Student: The target is a transcriptional activator, possibly just one domain of it: MKLSKKDYDLLDKELMQFKDIDKSIATRQMELMSKDGINFITYRTNGLLNHPDMIVEKWSDDLILRNMDIFKETVQKLIEEMDNEQKEIFSLHWLNHQYSWEEVMFYINCSKSSIYRKRKAILKIYAKLKGWH

The starting design is a 77-residue minibinder: GKRKRIKEIIKEIIGTIASIEMAVKKYLTKPQPPKTLKAVIKILAVAFKLLKILMEELKEAIEKYKEFLKNGGKDDE

In silico complex, binder last:
Amino acid sequence: MKLSKKDYDLLDKELMQFKDIDKSIATRQMELMSKDGINFITYRTNGLLNHPDMIVEKWSDDLILRNMDIFKETVQKLIEEMDNEQKEIFSLHWLNHQYSWEEVMFYINCSKSSIYRKRKAILKIYAKLKGWH
Amino acid sequence: GKRKRIKEIIKEIIGTIASIEMAVKKYLTKPQPPKTLKAVIKILAVAFKLLKILMEELKEAIEKYKEFLKNGGKDDE
């Protein structure tokens, strides 16, 4: 499989969402509890939890939550396939402080060509796991 | 700015706490059918998970704001 520059940039941007995935899932679950989708932001939740069992059923049926779960599972598989250097790079660029590639170069003490080669290696694994053969 | 970020996180925390309070008041002060109780417990678990995440974000935001001020920064928002 040959990935374009735009493909690599897209995959890189997608992985940036993993840092906050647990918050995104919980936030969506709380949004589905509200009649108009904004009640959990207000200090008033009068309609909240009218039918708790129906709320949990809504969670099971929600396609956005299902897609978030798939994304999270895919990235967890990516992490399992990475070696120690790749995990360090992943933590620096896509997790914690989300350092730029230039900053990651500095932290792991490698050349510019080397860091972009390492970036591509990680993103190729992710593309494969997404089904981009 | 950094002060606006902190205010936004605090609003989310207050909303999450309000949801927890409502669930406890409405469903845990009286006996409930087992199915309802299981659902309420799942909902509370999500709310507490979100609250924990937001508290960690608040700590980080406050730390970043303190470092910003030490470095001579000004935050008008």

Where do they meet?

Tutor: The binder's second helix lies along a largely nonpolar stretch of the target that includes Ala26, Met30, Met33, Pro52, Ile55 and Trp59, with the charged Asp20, Asp22 and Lys23 at one end. The binder's first helix reaches a target loop. All structures here are computed, and every binding effect is a prediction, not a measurement.

Student: Call the best design so far the template. What does the first round's mutation, Leu50 to Val, do to it?

Tutor: Predicted binding is much weaker. In the second helix, valine keeps leucine's contact with target Ala26 and adds Met30. However, binder Val46 loses target Ala26, binder Ala47 loses target Met30, and the salt bridge from binder Glu12 to target Lys23 disappears. The shorter side chain may change how the helix sits.

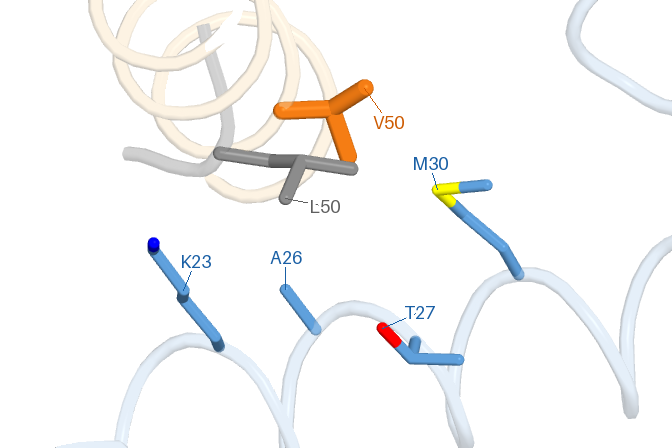
Leu50 to Val, with the old side chain in gray, the new one in orange, and target Lys23, Ala26, Thr27 and Met30 in blue. These views use one predicted model apiece and draw its polar contacts as dashes; a bond that most other predictions lack is treated as absent in the text.

Student: What about Leu54 to Asp, a turn further along?

Tutor: That is a poorer predicted binder. Both side chains only graze target Lys23, so the contacts don't explain it. Aspartate's low preference for helices might contribute.

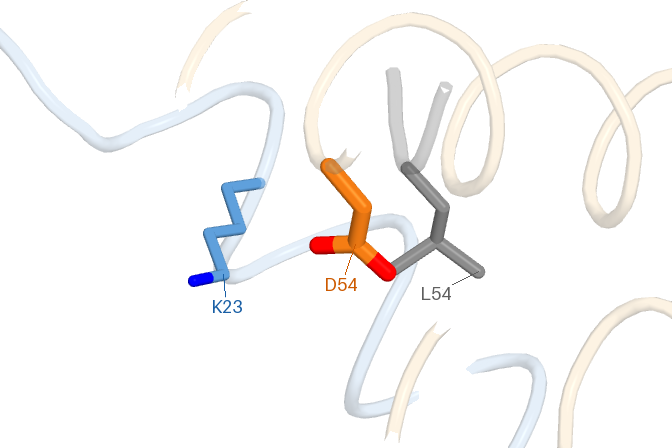
Leu54 to Asp, beside target Lys23.

Student: And Lys49 to Tyr, in the same helix?

Tutor: It is predicted to impair binding. Lysine rests against target Asp22, though close to the like charge of target Lys72. Tyrosine keeps the Asp22 contact and adds target Ala26, but binder Ile53 loses Asp22 and binder Glu12 loses its salt bridge. A positive charge beside Asp22 may be worth the nearby repulsion.

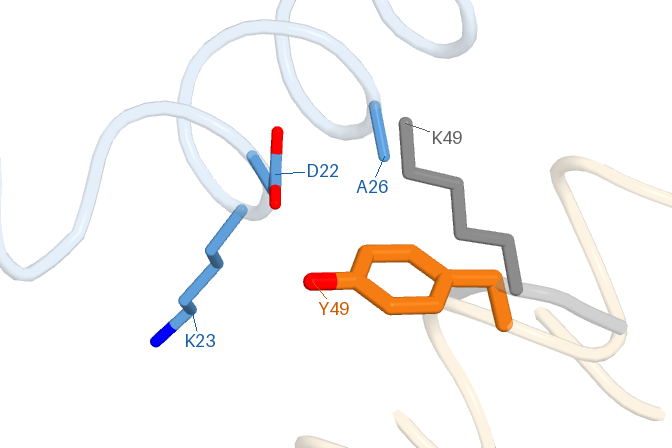
Lys49 to Tyr, with target Asp22, Lys23 and Ala26.

Student: How does Ile53 to Val fare?

Tutor: It makes a far poorer predicted binder. This second-helix isoleucine lies against target Asp22 and Lys23. With valine, the binder cannot be placed reliably, so there are no new contacts to interpret.

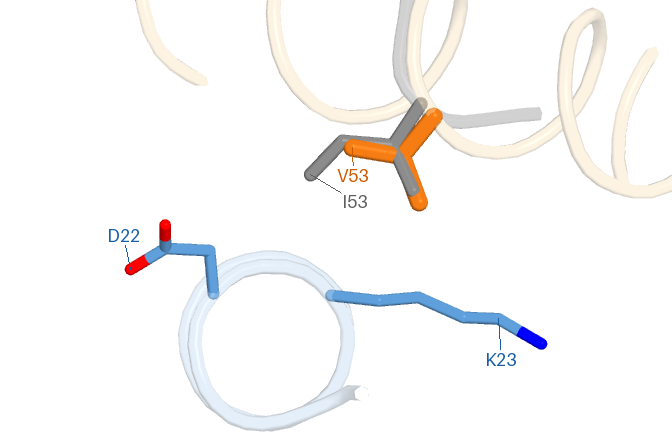
Ile53 to Val, next to target Asp22 and Lys23.

Student: And Ile53 to Met?

Tutor: Again, predicted binding is much weaker. Methionine touches the same target residues, and binder Glu57 even escapes the like charge of target Asp20, so the contacts offer no explanation. Taken with valine, this suggests that isoleucine's particular shape matters beyond being nonpolar.

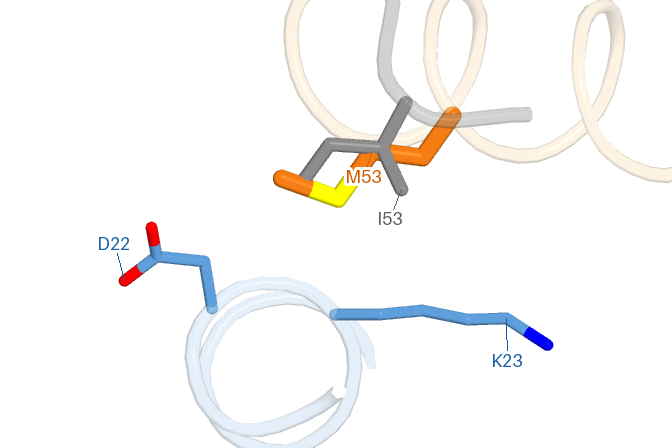
Ile53 to Met, next to target Asp22 and Lys23.

Student: What happens with Ile43 to Glu?

Tutor: It is predicted to impair binding severely. From the second helix, isoleucine nestles among target Met33, Leu49, Pro52, Ile55 and Trp59. Glutamate yields no trustworthy model of the complex, probably because burying a charge in that oily pocket is costly.

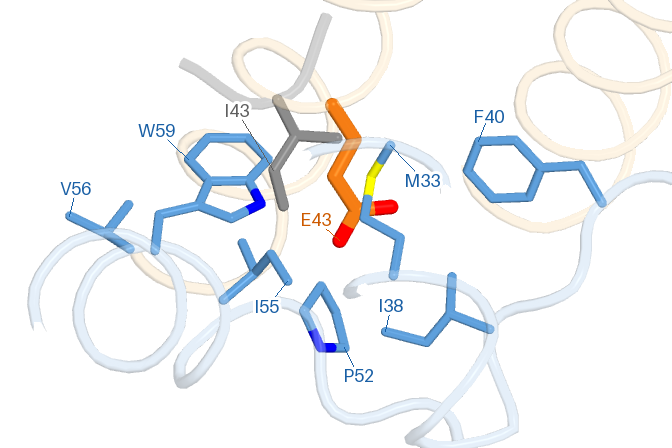
Ile43 to Glu, among target residues including Met33, Pro52, Ile55 and Trp59.

Student: What about Ile14 to Leu, in the first helix?

Tutor: Predicted binding is essentially unchanged. Neither side chain touches the target consistently, which may be why. The starting design remains the template.

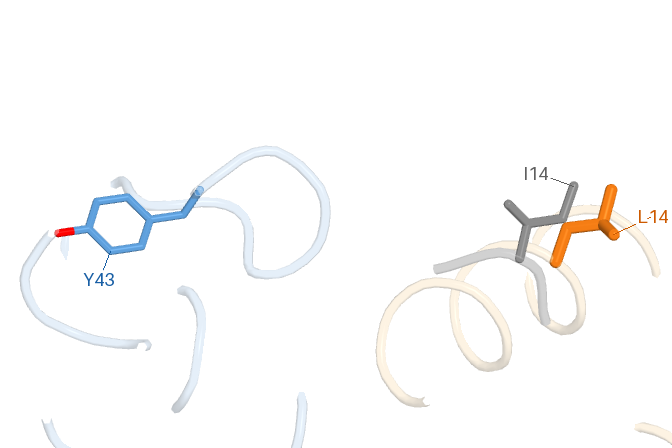
Ile14 to Leu, shown with target Tyr43.

Student: And Met22 to His, also in that helix?

Tutor: It is a comparable predicted binder, and is not kept. Methionine leans on target Asn46, whereas histidine only brushes target Gly47 and Leu48. That loop contact seems dispensable.

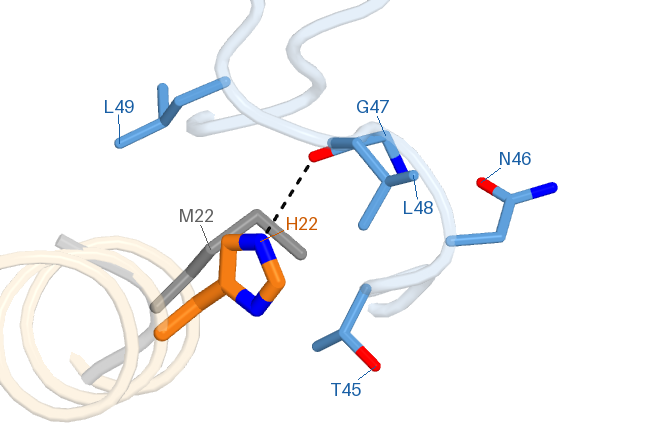
Met22 to His, by the target loop from Thr45 to Leu49.

Student: What does Leu54 to Tyr do?

Tutor: Predicted binding stays about level, so leucine remains. Tyrosine turns a glancing contact with target Lys23 into a fuller one, but binder Glu12 loses its salt bridge to that lysine. The two effects may cancel.

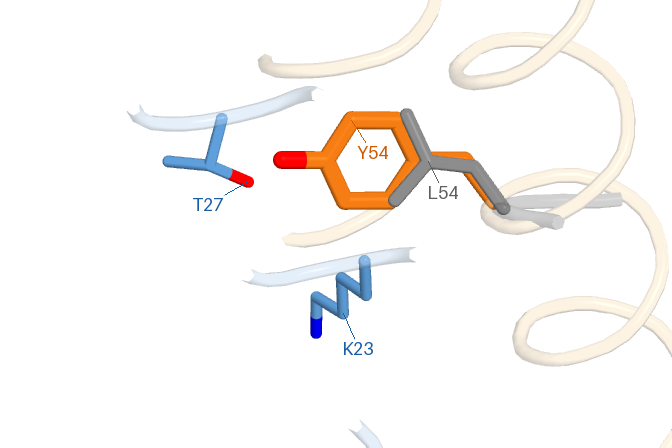
Leu54 to Tyr, with target Lys23 and Thr27.

Student: How about Ser19 to Thr?

Tutor: Predicted binding is stronger, and this design becomes the template. The first-helix serine hardly reaches target Met30 and Phe40, while threonine settles against Met30. Its extra methyl group plausibly fills a little space beside that nonpolar side chain.

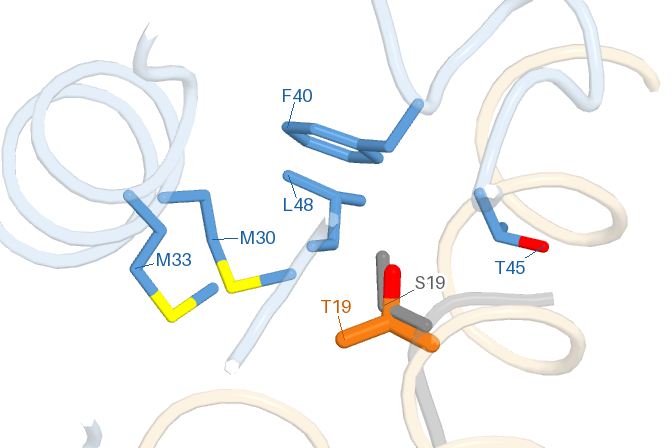
Ser19 to Thr, with target residues including Met30, Met33 and Phe40.

Student: On that template, what does Val46 to Lys do?

Tutor: The result is a much poorer predicted binder. Valine, in the second helix, fits among target Ala26, Gln29, Met30 and Trp59. With lysine, no dependable bound arrangement emerges. A long, charged side chain probably cannot be accommodated in that mostly nonpolar space.

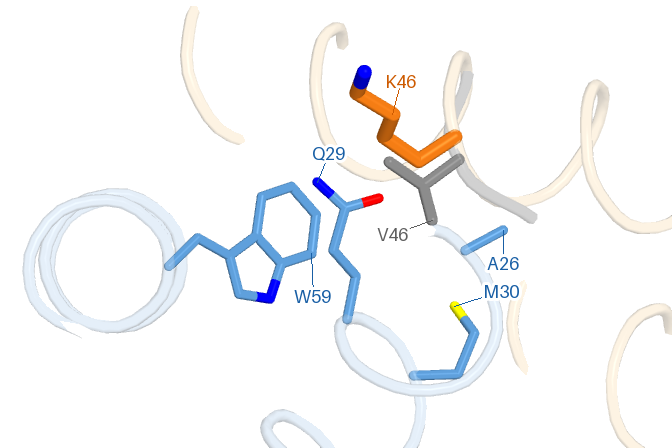
Val46 to Lys, among target Ala26, Gln29, Met30 and Trp59.

Student: And Glu57 to Gln, further along that helix?

Tutor: It is predicted to leave binding much the same, and is not adopted. Glutamine still lies against target Lys23, with a hydrogen bond replacing the salt bridge, and the like-charge pairing with target Asp20 is gone. Less attraction may be balanced by less repulsion.

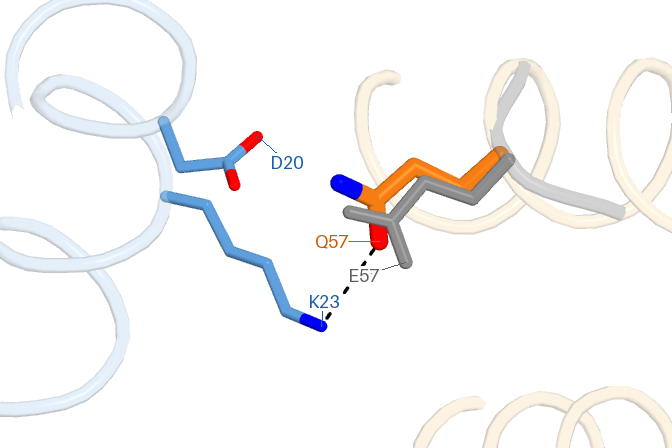
Glu57 to Gln, with target Asp20 and Lys23.

Student: What comes of Lys42 to Ile?

Tutor: Predicted binding is weaker. The second-helix lysine touches target Val56, and isoleucine touches both Val56 and Trp59, so the contacts don't account for the decline. More nonpolar contact does not guarantee a better prediction.

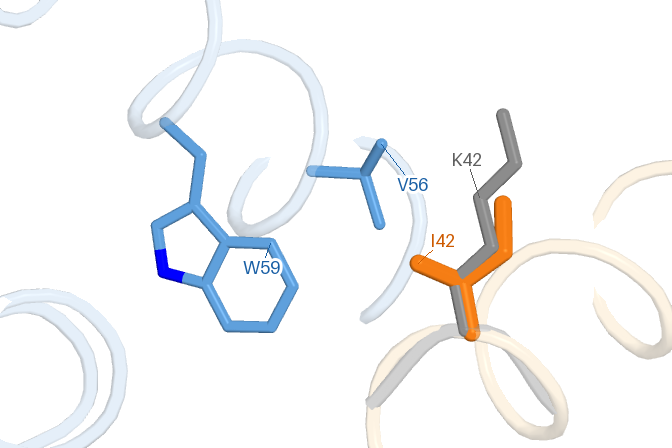
Lys42 to Ile, beside target Val56 and Trp59.

Student: What about Ala47 to Phe, in the same helix?

Tutor: That mutation is predicted to impair binding greatly. Alanine sits against target Met30, and phenylalanine adds target Met33. But binder Thr19 and Val46 both lose Met30, and binder Leu50 loses target Ala26. The large ring probably wedges its neighbors away from the target.

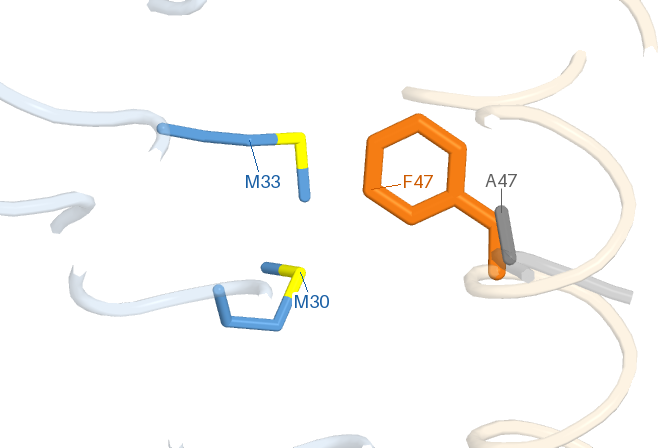
Ala47 to Phe, with target Met30 and Met33.

Student: And Ala18 to Tyr, in the first helix?

Tutor: Predicted binding hardly changes, so alanine stays. Where alanine skims target Thr45, tyrosine hydrogen-bonds to it and rests against both it and target Leu48. Binder Lys26 gains a hydrogen bond to the Leu48 backbone, while binder Met22 loses target Leu49. The extra loop contacts bring no evident benefit.

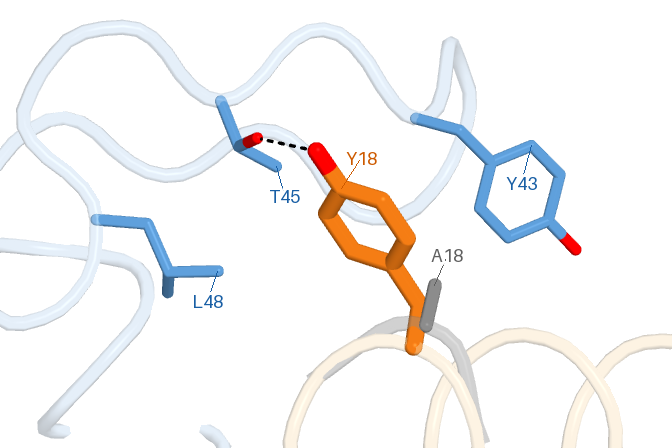
Ala18 to Tyr, with target Tyr43, Thr45 and Leu48.

Student: How does Ala23 to Ile turn out?

Tutor: It is predicted to improve binding, and joins Thr19 in the template. The first-helix alanine scarcely meets target Leu49, whereas isoleucine reaches target Met33. The larger nonpolar side chain likely extends the hydrophobic cluster around binder Ile43, which touches the same methionine.

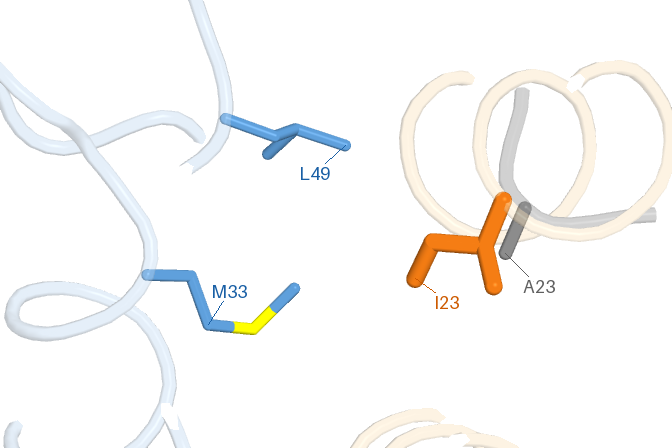
Ala23 to Ile, with target Met33 and Leu49.

Student: Which design is best overall?

Tutor: The one carrying Ser19 to Thr and Ala23 to Ile, a far better predicted binder than the start: GKRKRIKEIIKEIIGTIATIEMIVKKYLTKPQPPKTLKAVIKILAVAFKLLKILMEELKEAIEKYKEFLKNGGKDDE

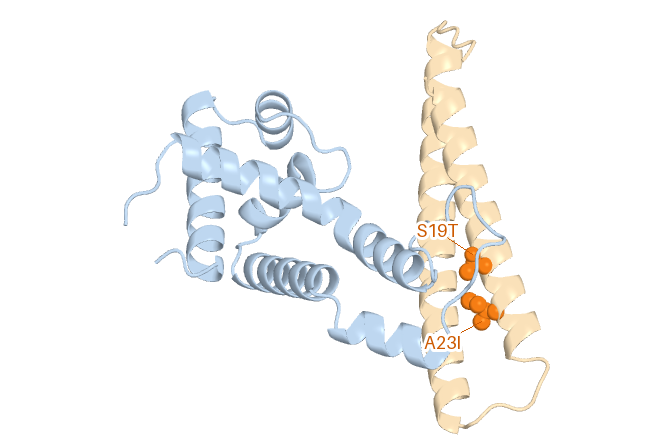
The final complex, with the target in pale blue, the binder in pale orange, and binder Thr19 and Ile23 as orange spheres.

Student: So what does this target want from a binder?

Tutor: The predictions favor a closely fitted nonpolar face on the second helix: Ile43 in the target's Met33, Pro52, Ile55 and Trp59 pocket, a compact Val46 and small Ala47 against target Met30, Leu50 over target Ala26, and Ile53 against target Asp22 and Lys23. On the first helix, they favor modest added bulk, with Thr19 and Ile23 reaching target Met30 and Met33.

Around that core, they prefer lysine to the replacements tried at binder positions 42 and 49, and accept glutamate or glutamine at binder position 57, facing target Lys23. They argue against glutamate at binder position 43, lysine at 46, a bulky ring at 47 and aspartate at 54, and warn that even conservative swaps at 50 and 53 can be very costly.